# Mutating a nanobody against a YonK domain protein

The target is a Bacillus phage SPbeta YonK domain-containing protein from Clostridium, possibly a single domain of it. Its binding site combines largely hydrophobic strands with both chain ends and an acidic loop.

Target sequence: MFNNLAIVTGVISERELKVLRIYSGKEVIVQASKDYVSSIKAELNDEDGETVIVEYDLETKVVNENITE

Starting nanobody: EVQLVESGGGVVQPGGSLRLSCAASGFALSDALMYWYRQAAGIERELIASISRRGRTRYVDSVKGRFTISRDNSENTMYLQMNSLRAEDTGLYYCAATWIEKSGGGYTFSYYWGQGTLVTVSS

Residues are numbered sequentially along each chain, without an antibody numbering scheme, and CDR1 to CDR3 are the nanobody's variable loops. All structures and outcomes here are computed, and none has been checked by experiment. Each mutant is made from and compared with the baseline, the best design so far.

1. What does Arg58Tyr do in CDR2? Result: a predicted loss. The arginine forms a salt bridge with target Glu43 and lies against the target's tail, Ile67 to Glu69. Tyrosine cannot supply that charge, but the mutant has no reliably modelled placement, so the cause is uncertain.

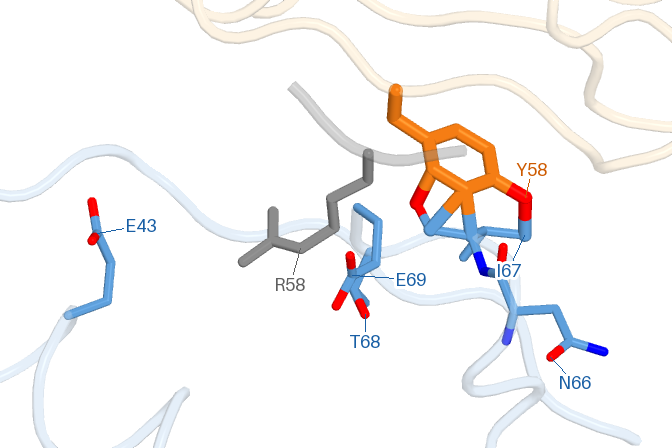
Arg58Tyr near target Glu43 and Asn66 to Glu69, with the old side chain gray, the new one orange and target residues blue. Each close-up shows one of several predicted models, with close polar atoms joined by dashes; the description keeps to bonds found in a majority of the models.

2. How does Tyr107Asn fare in CDR3? Result: the mutant shows a predicted loss. The tyrosine rests against target Leu20, which a small, polar asparagine would probably cover poorly. The modelled complex is too uncertain to confirm this.

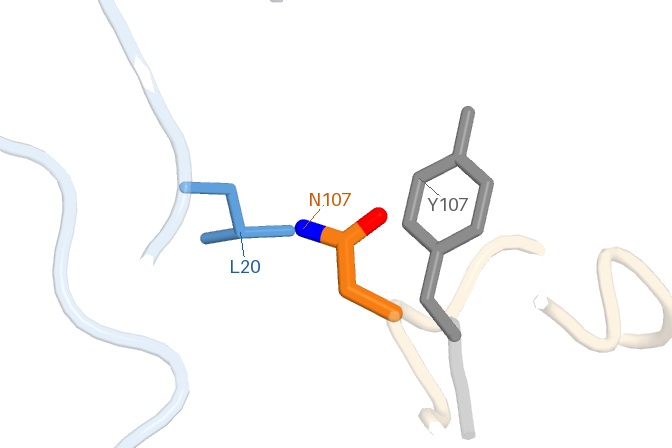
Tyr107Asn beside target Leu20.

3. What follows from Arg53Pro in CDR2? Result: a predicted gain, and the mutant becomes the baseline. Arginine's hydrogen bond to the backbone of target Gly49 goes, and proline only grazes target Glu50. Elsewhere, binder Tyr35 meets target Phe2 and Leu5, while binder Arg58 loses its salt bridge. Proline may stiffen the loop in a shape that seats the nanobody better.

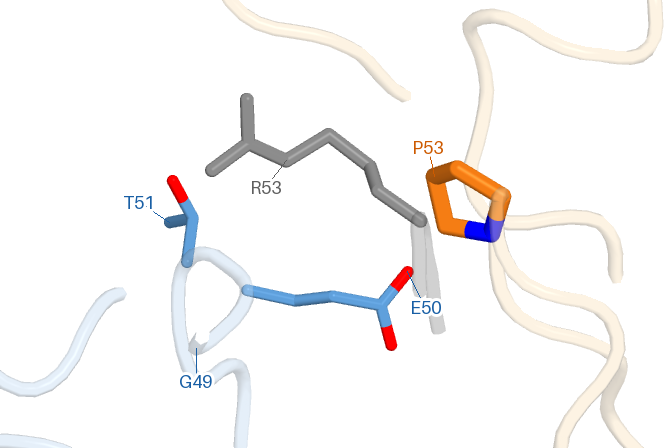
Arg53Pro with target Gly49, Glu50 and Thr51.

4. Does Ser52Thr in CDR2 make a difference? Result: essentially no predicted change, so serine stays. Both side chains hydrogen-bond to target Glu50, which suggests that the shared hydroxyl is what counts. Threonine adds packing there, but binder Tyr35 loses contact with target Phe2.

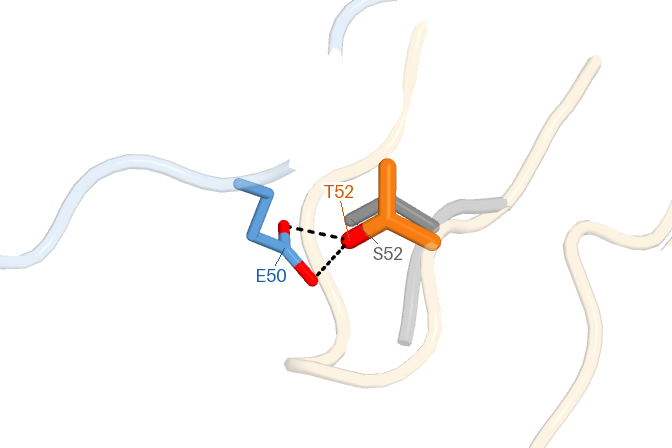
Ser52Thr next to target Glu50.

5. What happens with Phe109Trp in CDR3? Result: a predicted loss, leaving the baseline as it is. Both rings contact target Ile7 and Ile22, and tryptophan also reaches target Arg21. Polar contacts appear elsewhere, while binder Leu47 parts from target Glu55. These mixed changes do not clearly explain the outcome.

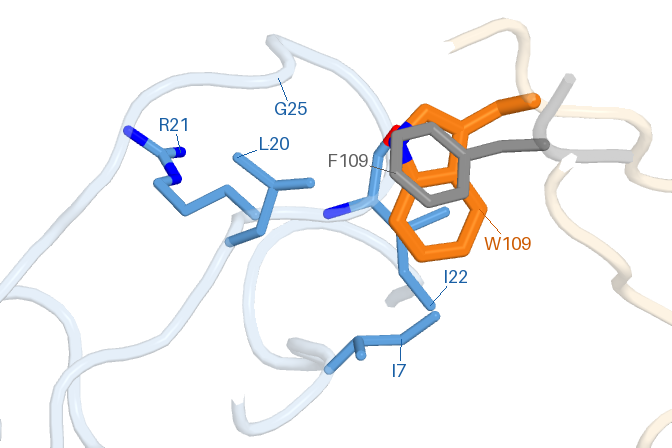
Phe109Trp among target Ile7, Arg21 and Ile22.

6. What is the effect of Thr98Leu in CDR3? Result: a predicted gain that is carried forward. Threonine only skims target Phe2, Ile22 and Ile53, whereas leucine settles against Ile22. A longer, nonpolar side chain probably fills this hydrophobic patch better. Binder Tyr107 also reaches target Ile7, and binder Arg58 regains its salt bridge.

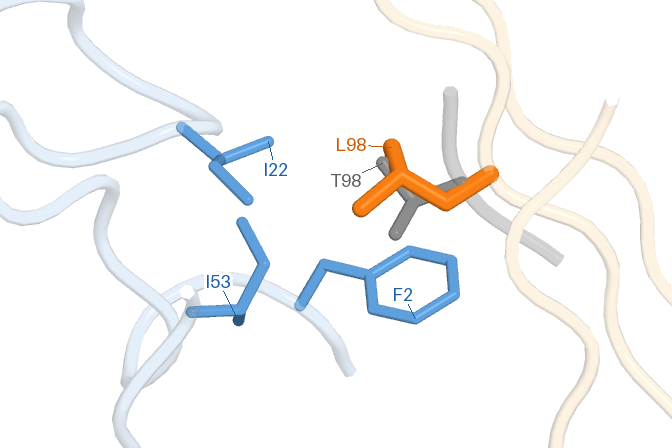
Thr98Leu with target Phe2, Ile22 and Ile53.

7. How does Leu33Tyr in CDR1 compare? Result: level with the baseline in the prediction, so leucine remains. Leucine has only a glancing contact with target Ile53, while tyrosine leans on it and hydrogen-bonds to the backbone of target Thr51. A backbone hydrogen bond between binder Asp61 and target Asn66 disappears, possibly offsetting these additions.

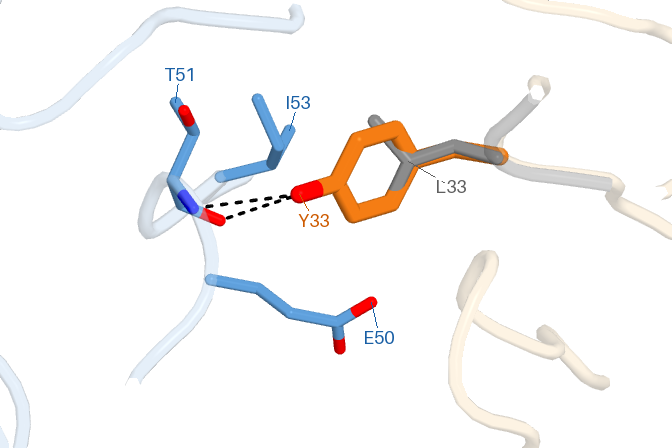
Leu33Tyr near target Glu50, Thr51 and Ile53.

8. What comes of Ile100Tyr in CDR3? Result: neither a predicted gain nor a loss, and isoleucine is kept. Hydrophobic contacts with target Ile7 and Ile53 give way to packing and a hydrogen bond with target Thr51, apparently an even trade.

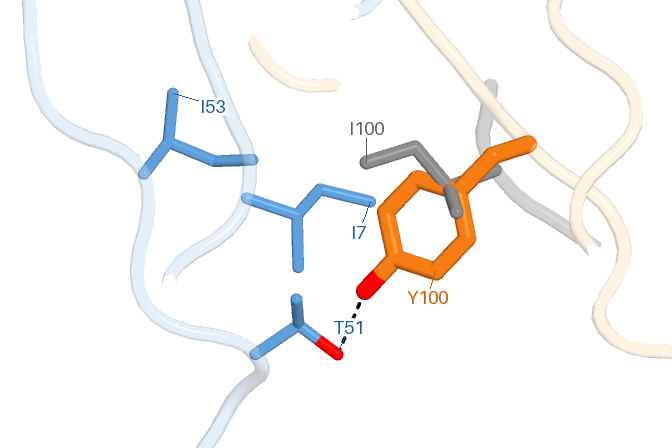
Ile100Tyr beside target Ile7, Thr51 and Ile53.

9. What does Phe109Trp do with binder Leu98 in place? Result: a large predicted gain, making a new baseline. Tryptophan keeps phenylalanine's contacts with target Ile7 and Ile22, reaches target Gly25 and hydrogen-bonds to the Ile22 backbone, something phenylalanine's ring has no NH to do. Binder Ile100, Tyr107 and Tyr111 pick up target Thr51, Thr9 and Ile22, respectively. Only Thr98Leu distinguishes this mutant from mutant 5, so leucine probably helps position the larger ring.

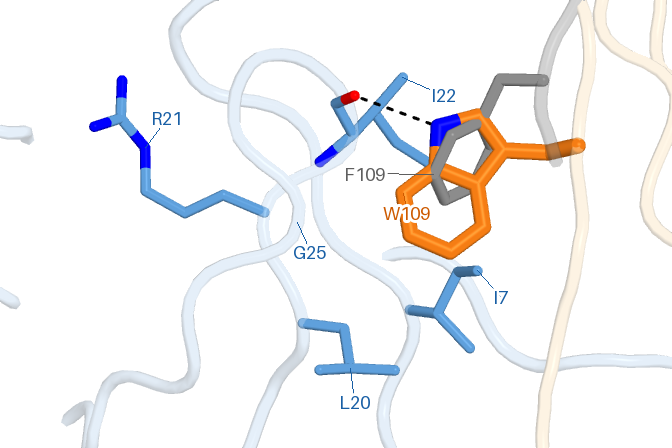
Phe109Trp among target Ile7, Ile22 and Gly25.

10. Does Ala97Thr in CDR3 matter? Result: the prediction is about the same, and alanine stays. Either residue merely brushes target Phe2, so the added bulk seems to have little to engage, although binder Leu98 gains contact with target Ile53.

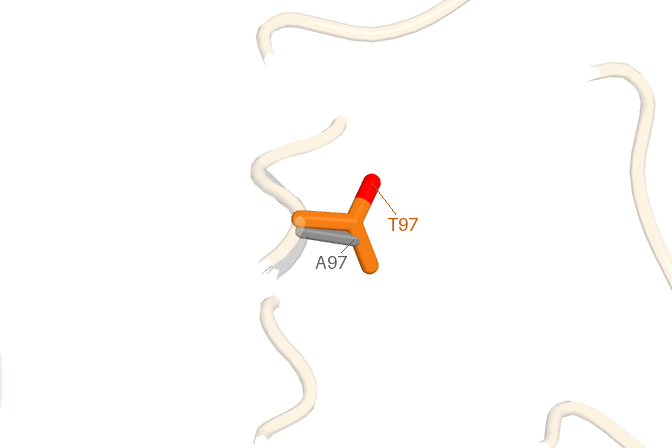
Ala97Thr, with no target residue close enough to be drawn.

11. How does the design respond to Tyr107Arg in CDR3? Result: a large predicted loss. Tyrosine now spans target Ile7, Thr9 and Leu20, while arginine leaves Ile7 and hardly reaches the others. Binder Ile100 also loses target Ile53. Together with the asparagine mutant, this suggests that these strands suit a broad aromatic ring better than a polar or charged group.

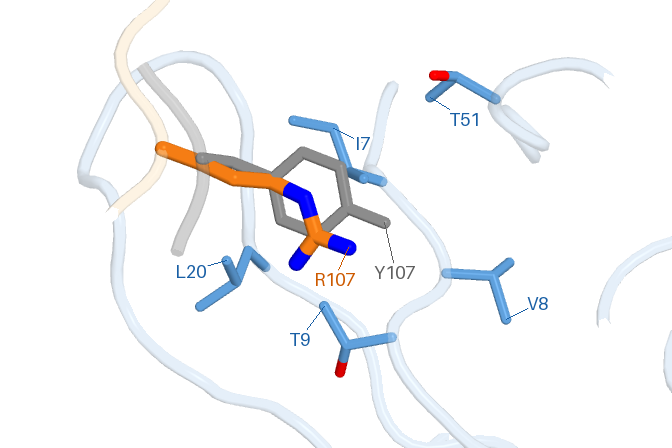
Tyr107Arg near target Ile7, Thr9 and Leu20.

12. What does Tyr111Gly do in CDR3? Result: this mutation brings a predicted loss. The ring lies against target Phe2 and Ile22, whereas glycine retains only a faint contact with Phe2. Binder Tyr37, Tyr107 and Trp109 also shed contacts, so the tyrosine may support the surrounding packing.

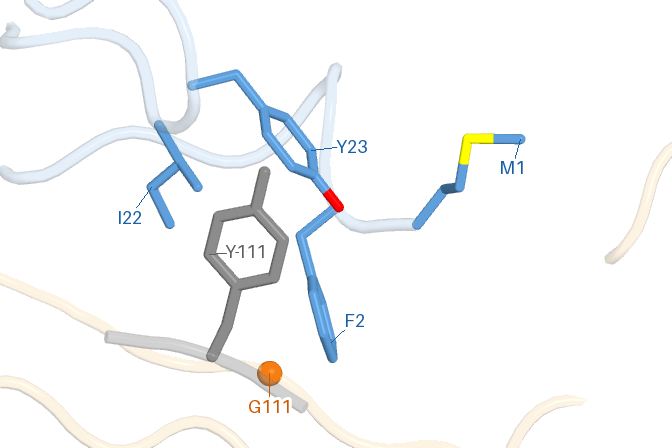
Tyr111Gly with target Met1, Phe2, Ile22 and Tyr23.

13. How does Arg54Asn fare in CDR2? Result: no appreciable predicted change, so arginine is retained. Asparagine gives up arginine's contacts with target Asp48, but keeps the packing and backbone hydrogen bond to target Glu50 and adds a side-chain hydrogen bond to it. Positive charge seems dispensable here despite the acidic neighbors.

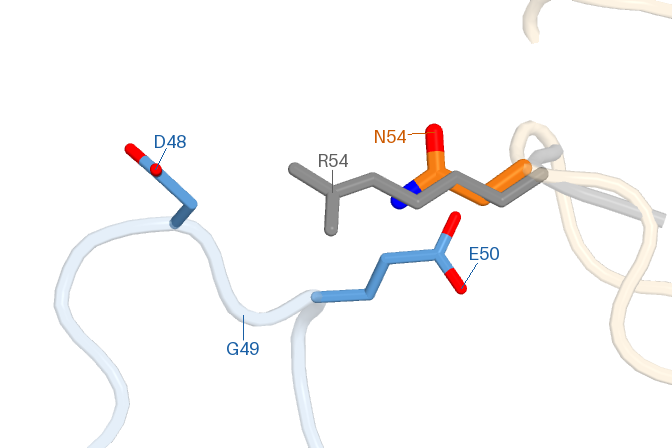
Arg54Asn beside target Asp48, Gly49 and Glu50.

14. What happens with Tyr111Arg in CDR3? Result: the predicted loss is large. Tyrosine's contacts with target Phe2 and Ile22 vanish, and arginine finds no lasting partner. As with glycine, the likely cost is uncovering hydrophobic surface, and placing a charge beside that surface may add to it.

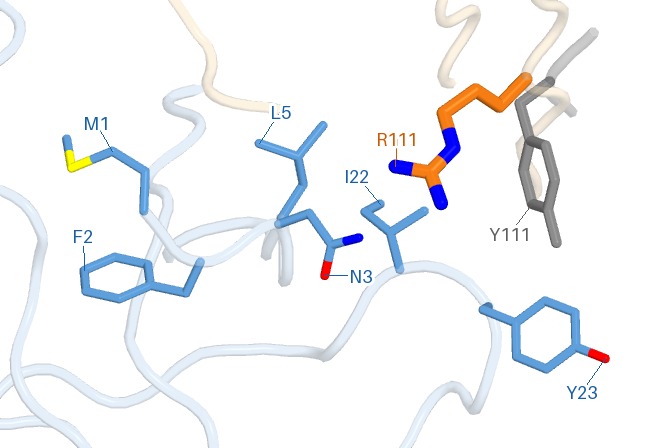
Tyr111Arg near target Phe2, Leu5 and Ile22.

15. What is the effect of Arg58Lys in CDR2? Result: a predicted tie, and the baseline keeps arginine. Both residues run along target Ile67, Thr68 and Glu69, and neither forms a salt bridge with target Glu43 in this background. Either long, flexible, positive side chain appears to serve, unlike the tyrosine tried earlier.

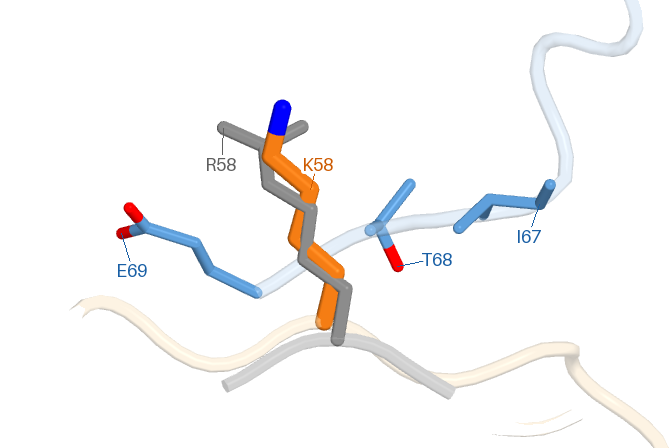
Arg58Lys alongside target Ile67, Thr68 and Glu69.

16. What follows from Arg56Pro in CDR2? Result: a predicted loss. Arginine forms salt bridges with target Glu43 and Glu69, while proline scarcely meets Glu69. Binder Ser52 also loses its hydrogen bond to target Glu50. The missing charge probably matters, and proline may distort the loop as well.

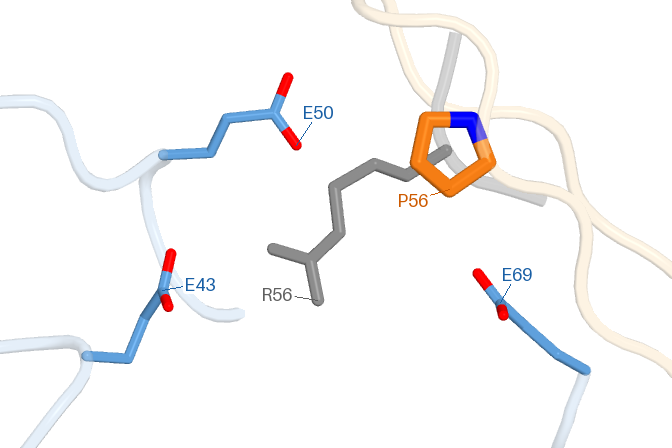
Arg56Pro with target Glu43, Glu50 and Glu69.

The best design overall is mutant 9, which carries Arg53Pro/Thr98Leu/Phe109Trp. It shows a large predicted gain over the start, and its interface is modelled with confidence.

Final nanobody: EVQLVESGGGVVQPGGSLRLSCAASGFALSDALMYWYRQAAGIERELIASISPRGRTRYVDSVKGRFTISRDNSENTMYLQMNSLRAEDTGLYYCAALWIEKSGGGYTWSYYWGQGTLVTVSS

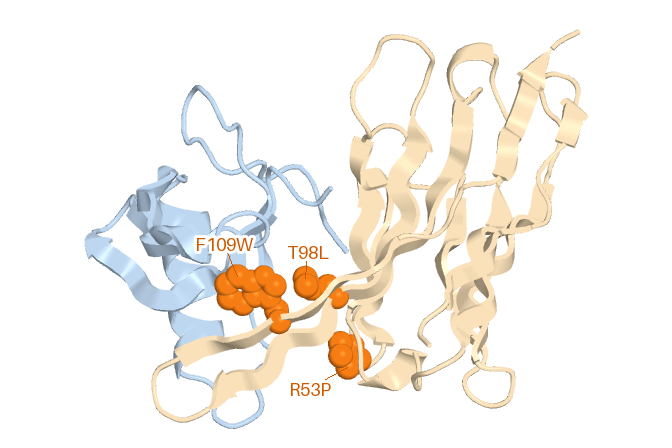
The final complex, with the target pale blue, the binder pale orange and side chains that differ from the start as orange spheres.

Against this target, the predictions favor a hydrophobic, aromatic CDR3. Binder Leu98 and Tyr111 cover target Phe2 and Ile22, while binder Tyr107 spans target Ile7, Thr9 and Leu20. Tryptophan at binder position 109 adds a hydrogen bond to the target backbone, but is favored with leucine at 98 and disfavored with threonine there.

In CDR2, the predictions favor proline at 53, arginine at 56 to pair with target Glu43 and Glu69, and arginine or lysine at 58 along the target's tail. Serine or threonine at 52 and arginine or asparagine at 54 engage target Glu50 about equally well.

The binder mutations to avoid, by these predictions, are asparagine or arginine at 107, glycine or arginine at 111, proline at 56 and tyrosine at 58. Larger side chains tried at 33, 97 and 100 are tolerated but bring no predicted gain.